# Interface mutations in a minibinder against a hemerythrin-like protein

The binder covered a largely helical surface of a hemerythrin-like domain-containing protein from Bacillales. This surface ran from a histidine-rich stretch, past small polar and aliphatic side chains, to a hydrophobic patch bordered by acidic residues.

Target sequence: MSGPSLRQKHAHHAIHQGGLSGAITKTDEMEELLAAKEFEVARQAADHLLEYWETRILSHADAEEEDFYKEVVEQNPDLSEVVVKLTRDHDLLRIIATDIKQMLNDAGLTLEVVQQFHALLVINAIHSRDEERLLLGEPTI

Starting minibinder, 94 residues: TDPAADAVLEEKREAVWEAVKAEFGAEADEEWLREIHKQIMLQLSDELNDPFSRMMFARKNGVAQSDPDFAKKAFEFYLPRALKSFAKYVRPMR

The two are predicted to dock like this:
Amino acid sequence: MSGPSLRQKHAHHAIHQGGLSGAITKTDEMEELLAAKEFEVARQAADHLLEYWETRILSHADAEEEDFYKEVVEQNPDLSEVVVKLTRDHDLLRIIATDIKQMLNDAGLTLEVVQQFHALLVINAIHSRDEERLLLGEPTI
Amino acid sequence: TDPAADAVLEEKREAVWEAVKAEFGAEADEEWLREIHKQIMLQLSDELNDPFSRMMFARKNGVAQSDPDFAKKAFEFYLPRALKSFAKYVRPMR
């Protein structure tokens, strides 16, 4: 059995890109509402964005850890350390999402919450690039 | 899901495909483009059905959710936004 099929690679890329695009769109909406001083609606946008991270993006991360990562290591044990590092990226996303939830509950939609949402975007983008390069055979430059 | 949203998305499926090709097609593999088309259709479906997204469209554009053209107008609002967001962070596969 060879590595991931071309269709599998394209589907992973598209899922990562779709997830990131949705998160960016929702982040932009939240920030536009803050700039317009629509604070109650901006809080609703933040709650909606956090739910998107928890249900759409982190669900995909859970599925990768349950299936894809195990299959990758089974086929090539030399990738075990890479998979551990990629799993750590998922843990960072979970930590930050949990922290955002607590900060929203404690102090509402503060500047720090907005900064943490941007950190999620940055970490997820780096993680997706590394996963694609290291597990899906993308060329490194 | 909202039947009106489903009907608009099915009617516009080919138009979205043409928009995806126009945005990404110069350097992109067609199979990747097909997967991106699928992801954009899913995002549009979510936006046309999600209560918060529907409220925001309604507020920004002065369109009542009871408007018989609500789904079509929401689609026209969200399609360019989805394309812009994908274009900002998505790198085509070749």
């Amino acid at each position: 059995m060879s590595g991931p099929s071309l269709r599998q690679k394209h589907a992973h890329h598209a899922i990562h890109q779709g997830g990131l695009s949705g998160a960016i769109t929702k982040t932009d909406e939240m920030e536009e509402l803050l700039a317009a001083k629509e604070f109650e609606v901006a809080r609703q946008a933040a709650d909606h964005l956090l739910e998107y991270w928890e249900t759409r993006i982190l669900s995909h991360a859970d599925a990768e850890e349950e299936d894809f990562y195990k299959e990758v290591v089974e086929q090539n044990p030399d990738l075990s350390e890479v998979v551990v590092k990629l799993t750590r990226d998922h843990d960072l996303l979970r930590i930050i999402a949990t922290d955002i939830k607590q900060m929203l509950n404690d102090a509402g939609l503060t500047l720090e919450v907005v900064q943490q949402f941007h950190a999620l975007l940055v970490i997820n983008a780096i993680h997706s690039r590394d996963e694609e390069r290291l597990l899906l055979g993308e060329p490194t430059i | 899901t909202d039947p009106a949203a489903d009907a608009v998305l099915e009617e516009k499926r080919e138009a979205v495909w043409e928009a995806v090709k126009a945005e990404f097609g110069a350097e992109a593999d067609e199979e990747w483009l097909r997967e991106i088309h699928k992801q954009i259709m899913l995002q549009l479906s979510d936006e046309l059905n999600d209560p918060f997204s529907r409220m925001m469209f309604a507020r920004k554009n002065g369109v009542a959710q009871s408007d018989p053209d609500f789904a079509k107008k929401a689609f026209e609002f969200y399609l360019p936004r989805a394309l812009k967001s994908f274009a900002k962070y998505v790198r085509p596969m070749r």

Each trial placed one mutation in the working design, the highest-ranked variant up to that point. All structures were computer models, and all effects on binding were predicted from them rather than measured. Mutations and helix numbers refer to the binder.

## The hydrophobic patch and the histidine-rich stretch

M56F, in helix 3, greatly improved the modelled interface. Methionine had rested against target L33, whereas phenylalanine covered both L33 and E29. The broad, rigid ring probably fitted this surface more fully, although contacts also shifted elsewhere, including a new hydrogen bond from binder Y78 to target E29. The mutation was carried forward.

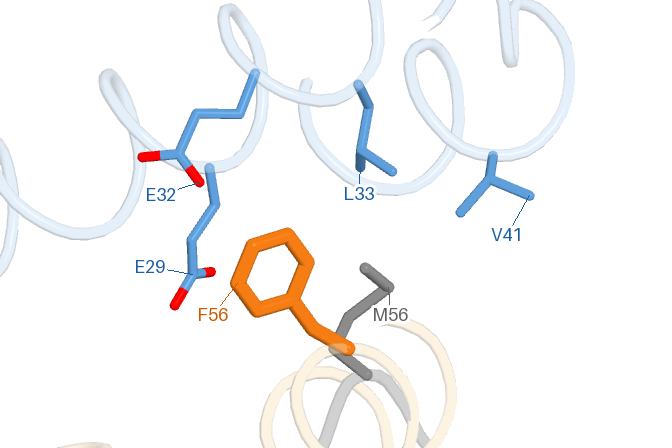
M56F with target E29, E32, L33 and V41; close-ups show the old side chain in gray, the new one in orange and target residues in blue. Dashes in these pictures mark polar contacts in a single prediction; a bond that most other predictions lack is treated as absent in the text.

W32Q, in helix 2, left the ranking essentially unchanged. Tryptophan had lain across target H10, H13 and Q17, and glutamine reached only H10. The wider aromatic contact appeared dispensable, perhaps because binder M93 now met target H13. The working design kept W32.

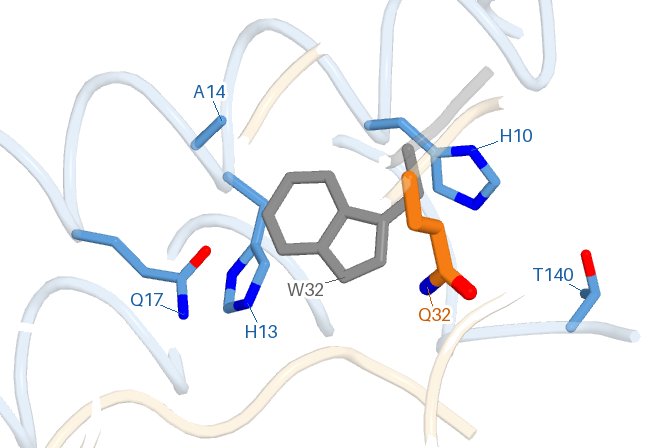
W32Q beside target H10, H13, A14, Q17 and T140.

## The central face and its polar margins

S85Y, in helix 4, ranked lower. Serine had sat against target S21 and I24 and formed a hydrogen bond with T25. Tyrosine bonded to target D28 instead, and the backbone of binder F86 lost its bond to target S21, suggesting that the ring disturbed a close approach between helices.

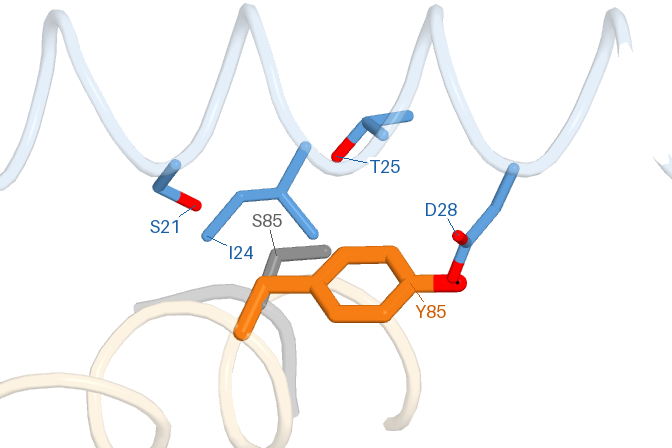
S85Y with target S21, I24, T25 and D28.

With S85L, the modelled interface deteriorated sharply. Leucine touched target I24 and T25 but could not replace the serine hydrogen bond. Nearby, binder F86 again lost its backbone bond, and binder K88 lost contact with target I24. Added bulk without a polar group seemed especially ill suited here, and S85 stayed.

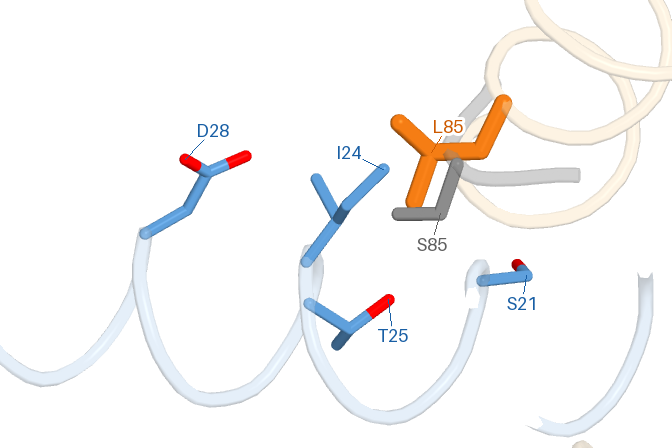
S85L facing target S21, I24, T25 and D28.

Y89I, one turn further along helix 4, ranked about level with the working design and was not adopted. Both side chains met target Q17 and L20, but isoleucine exchanged target A125 and S128 for S21 and I24, apparently an even trade.

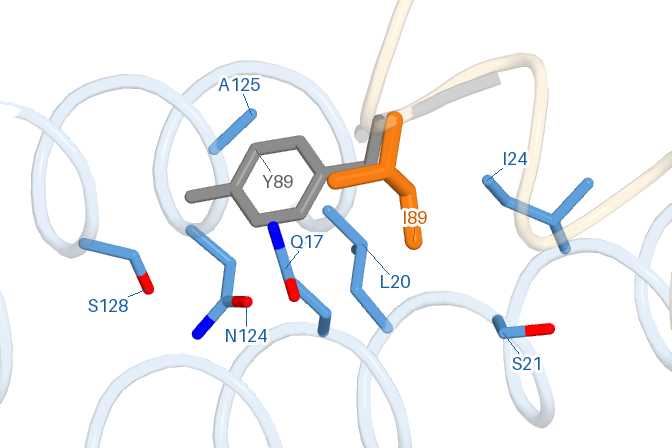
Y89I among target Q17, L20, S21, I24, N124, A125 and S128.

In helix 2, E31V was computed to be neutral. Glutamate had only grazed target R7 and H10, while valine settled against both. This extra nonpolar contact with a polar edge brought no evident advantage, so E31 remained.

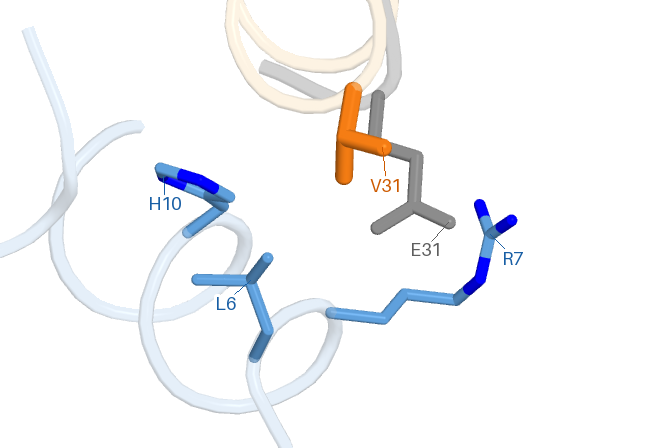
E31V near target L6, R7 and H10.

Q43E, also in helix 2, made no appreciable difference to the ranking. Glutamate, similar in shape to glutamine, preserved the hydrogen bonds to target S21 and T25, whose hydroxyl groups can donate to either an amide or a carboxylate. Q43 was retained.

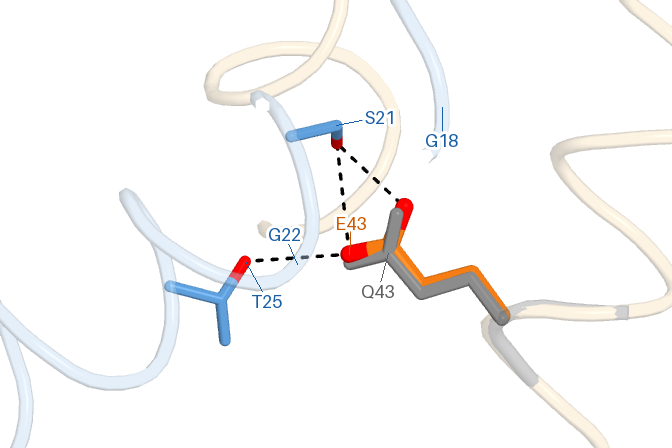
Q43E opposite target G18, S21, G22 and T25.

Y89A gave a better predicted binder and entered the working design. Alanine kept the contacts with target Q17 and L20, gave up A125 and S128, and added S21. Since isoleucine had made a similar exchange without benefit, the gain probably came from small size, which could let helix 4 sit more comfortably against the target.

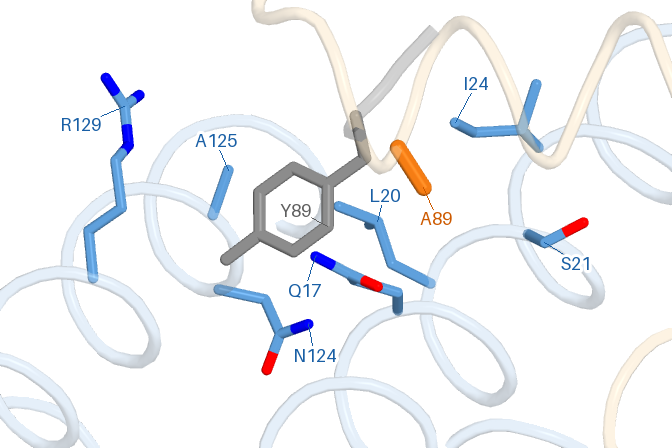
Y89A with target Q17, L20, S21, I24, N124, A125 and R129.

F56R, in helix 3, was computed to be unfavorable. Arginine still contacted target E29 and L33 and added a salt bridge to E29, but binder M55 lost target V41 and binder Y78 lost its bond to target E29. The charge pair apparently could not substitute for a hydrophobic ring, and F56 was kept.

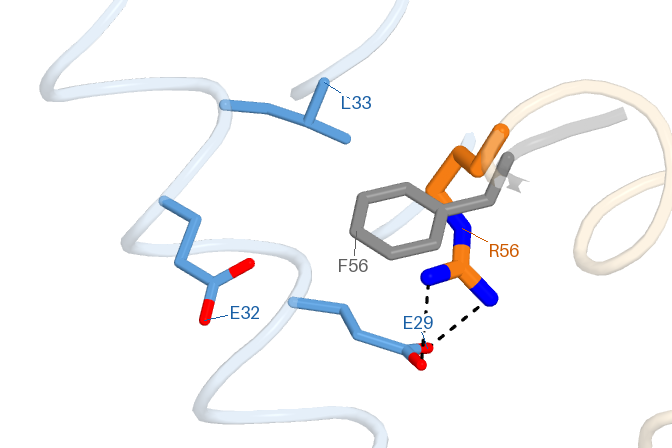
F56R against target E29, E32 and L33.

The ranking held steady with D46E in helix 2. Either acid formed a salt bridge with target R56, whose flexible side chain presumably accommodated the extra methylene group. D46 stayed in place.

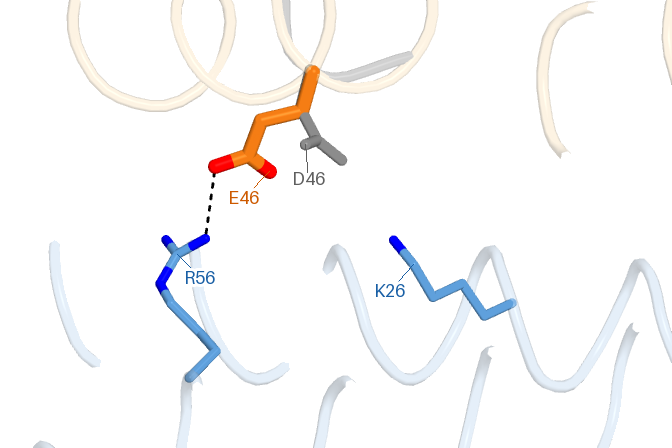
D46E near target K26 and R56.

A89Q, in helix 4, ranked worse. Glutamine formed a hydrogen bond to the backbone of target Q17 and reached I24, but it lost alanine's contact with target S21, and binder V90 parted from target Q17. This fitted a preference for a small residue, and A89 remained.

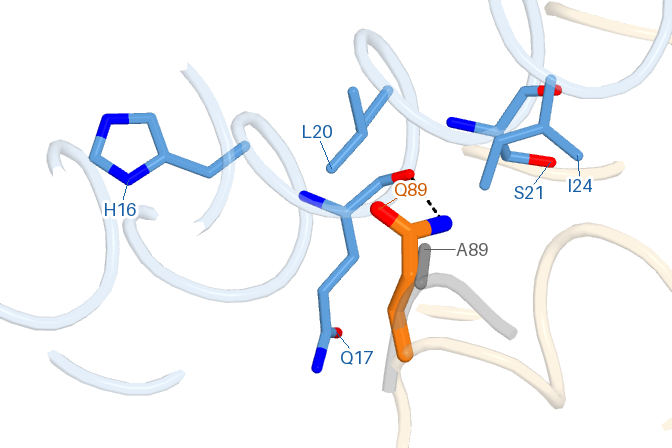
A89Q among target H16, Q17, L20, S21 and I24.

## The peripheral loop and the length of helix 4

D29Q, in the loop before helix 2, neither improved nor worsened the modelled interface. Aspartate had made only marginal contact with target H10; glutamine hydrogen-bonded to it and touched target T140. Competition from water may have limited the value of such a peripheral bond. The mutation was not kept.

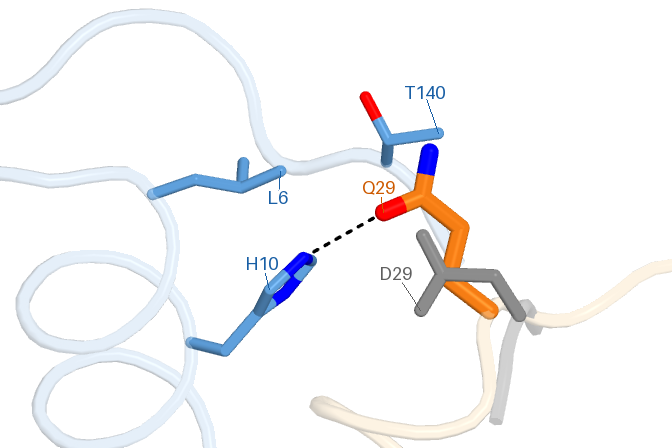
D29Q beside target L6, H10 and T140.

Y78S, in helix 4, ranked much the same as the working design. The short serine lost tyrosine's hydrogen bond to target E29 and found no stable partner, while binder S85 lost its bonds to target S21. These bonds therefore seemed to contribute little on their own, though Y78 was retained.

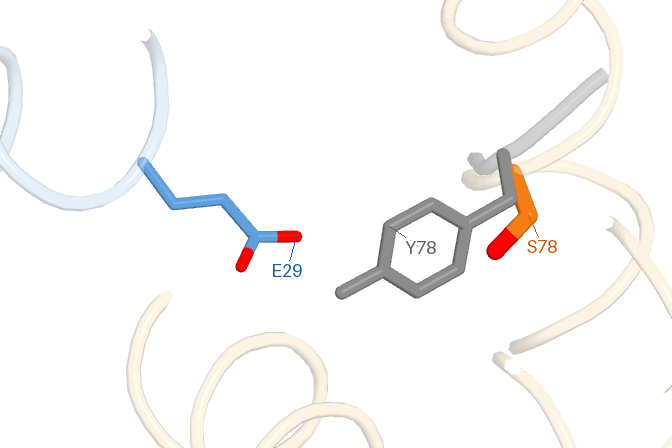
Y78S with target E29.

A89F produced a poorer predicted binder and was set aside. The ring kept target L20 and reached I24 and A125, but abandoned Q17 and S21, both of which alanine had touched. As with the other large residues tried here, bulk probably hindered the seating of helix 4.

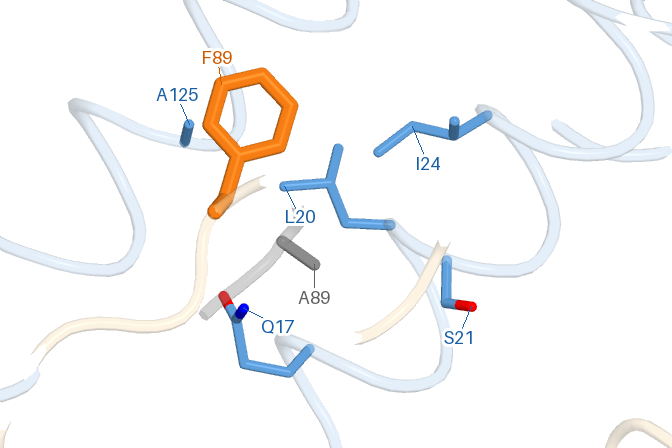
A89F among target Q17, L20, S21, I24 and A125.

The modelled interface also deteriorated with S85G. Glycine scarcely reached target S21, I24 and T25 and lacked serine's hydrogen bonds, while binder E47 came close to the like-charged target E29. Glycine can also destabilize a helix. Serine, which was kept, appeared to balance compactness with polar contact.

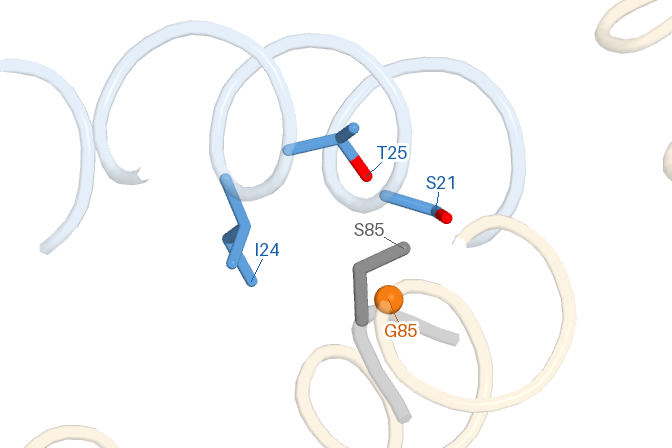
S85G facing target S21, I24 and T25.

## The end of helix 4 and the neighboring face of helix 2

P92M, late in helix 4, ranked higher and was carried forward. Proline had made no lasting contact, whereas methionine extended onto a nonpolar surface formed by target L20, L121, V122 and A125. Both hydrophobic burial and the removal of a proline from the helix may have contributed.

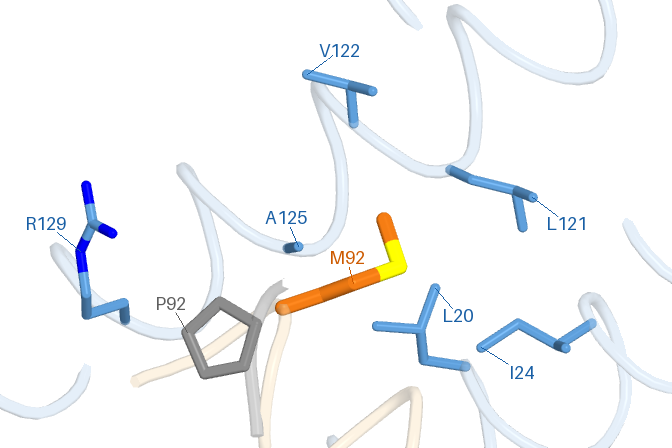
P92M with target L20, I24, L121, V122, A125 and R129.

I36L, in helix 2, had no clear computed effect. Both isomers only brushed target A14 and Q17, so moving the branch point probably changed little at the interface. The working design kept I36.

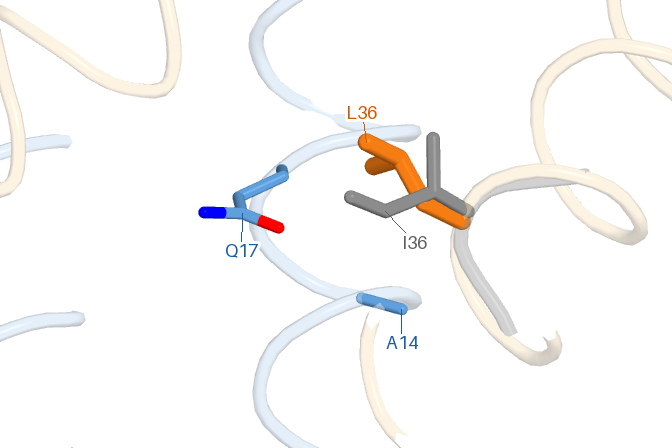
I36L near target A14 and Q17.

M92L ranked on a par with the working design. Leucine retained target L20 but lost L121, V122 and A125, so methionine's longer reach appeared unnecessary. Contact with target L20 or the absence of proline, features shared by both residues, more plausibly explained the earlier gain. M92 remained.

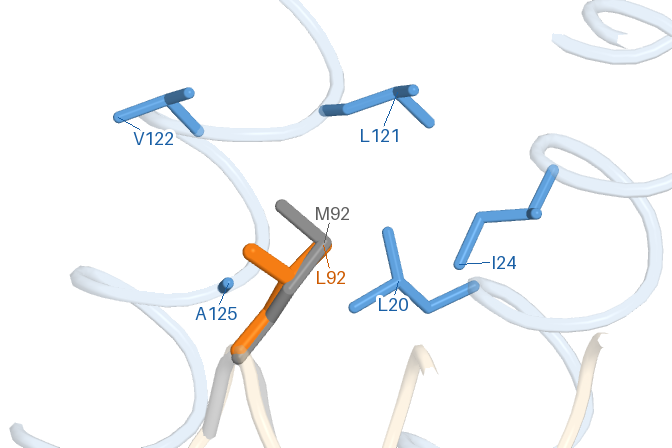
M92L beside target L20, I24, L121, V122 and A125.

W32Y, in helix 2, was computed to be neutral and was not adopted. Tyrosine preserved the contacts with target H10 and H13 and the hydrogen bond to Q17, but no longer reached target I141. Together with the glutamine variant, this suggested a tolerant position.

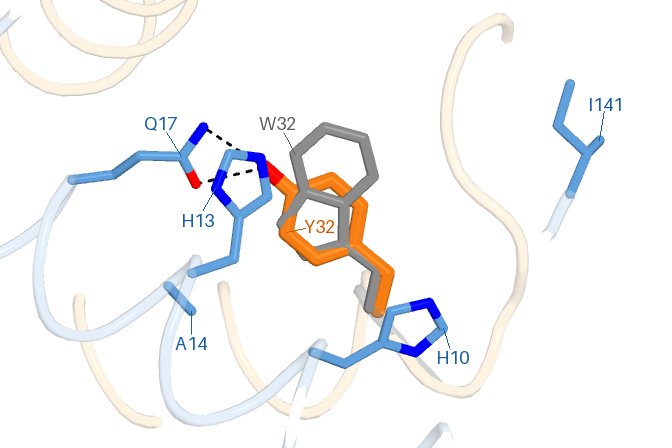
W32Y with target H10, H13, A14, Q17 and I141.

## The whole interface

The best design combined M56F, Y89A and P92M. It ranked far higher than the starting design, and its interface was predicted with confidence.

Final sequence: TDPAADAVLEEKREAVWEAVKAEFGAEADEEWLREIHKQIMLQLSDELNDPFSRMFFARKNGVAQSDPDFAKKAFEFYLPRALKSFAKAVRMMR

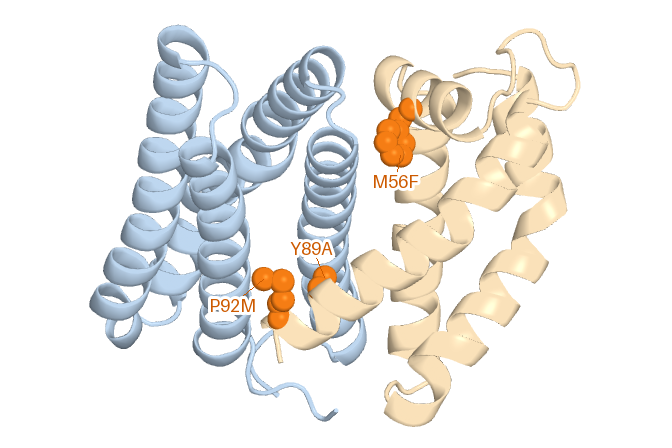
The final complex, with the target in pale blue, the binder in pale orange and the side chains changed by M56F, Y89A and P92M as orange spheres.

Against this target, the predictions favored an aromatic ring at binder position 56, over target E29 and L33. On helix 4 they favored serine at 85 beside target T25, alanine at 89 against target Q17, L20 and S21, and a helix-compatible hydrophobic residue, methionine or leucine, at 92 near target L20.

Around these positions, binder Q43 bonded to target S21 and T25 and binder D46 paired with target R56, and both accepted conservative changes. Binder F52 lay against target V41, Q44, A45 and H48, and binder R59, K60 and R81 met the acidic border at target E38 and E32, but these were never varied. Binder positions 29, 31, 32, 36 and 78 tolerated the replacements tried.

The predictions disfavored arginine at binder position 56, bulky residues or glycine at 85, large side chains at 89 and proline at 92. Overall, they favored a side chain that fitted the available space over one that merely added a hydrogen bond or salt bridge.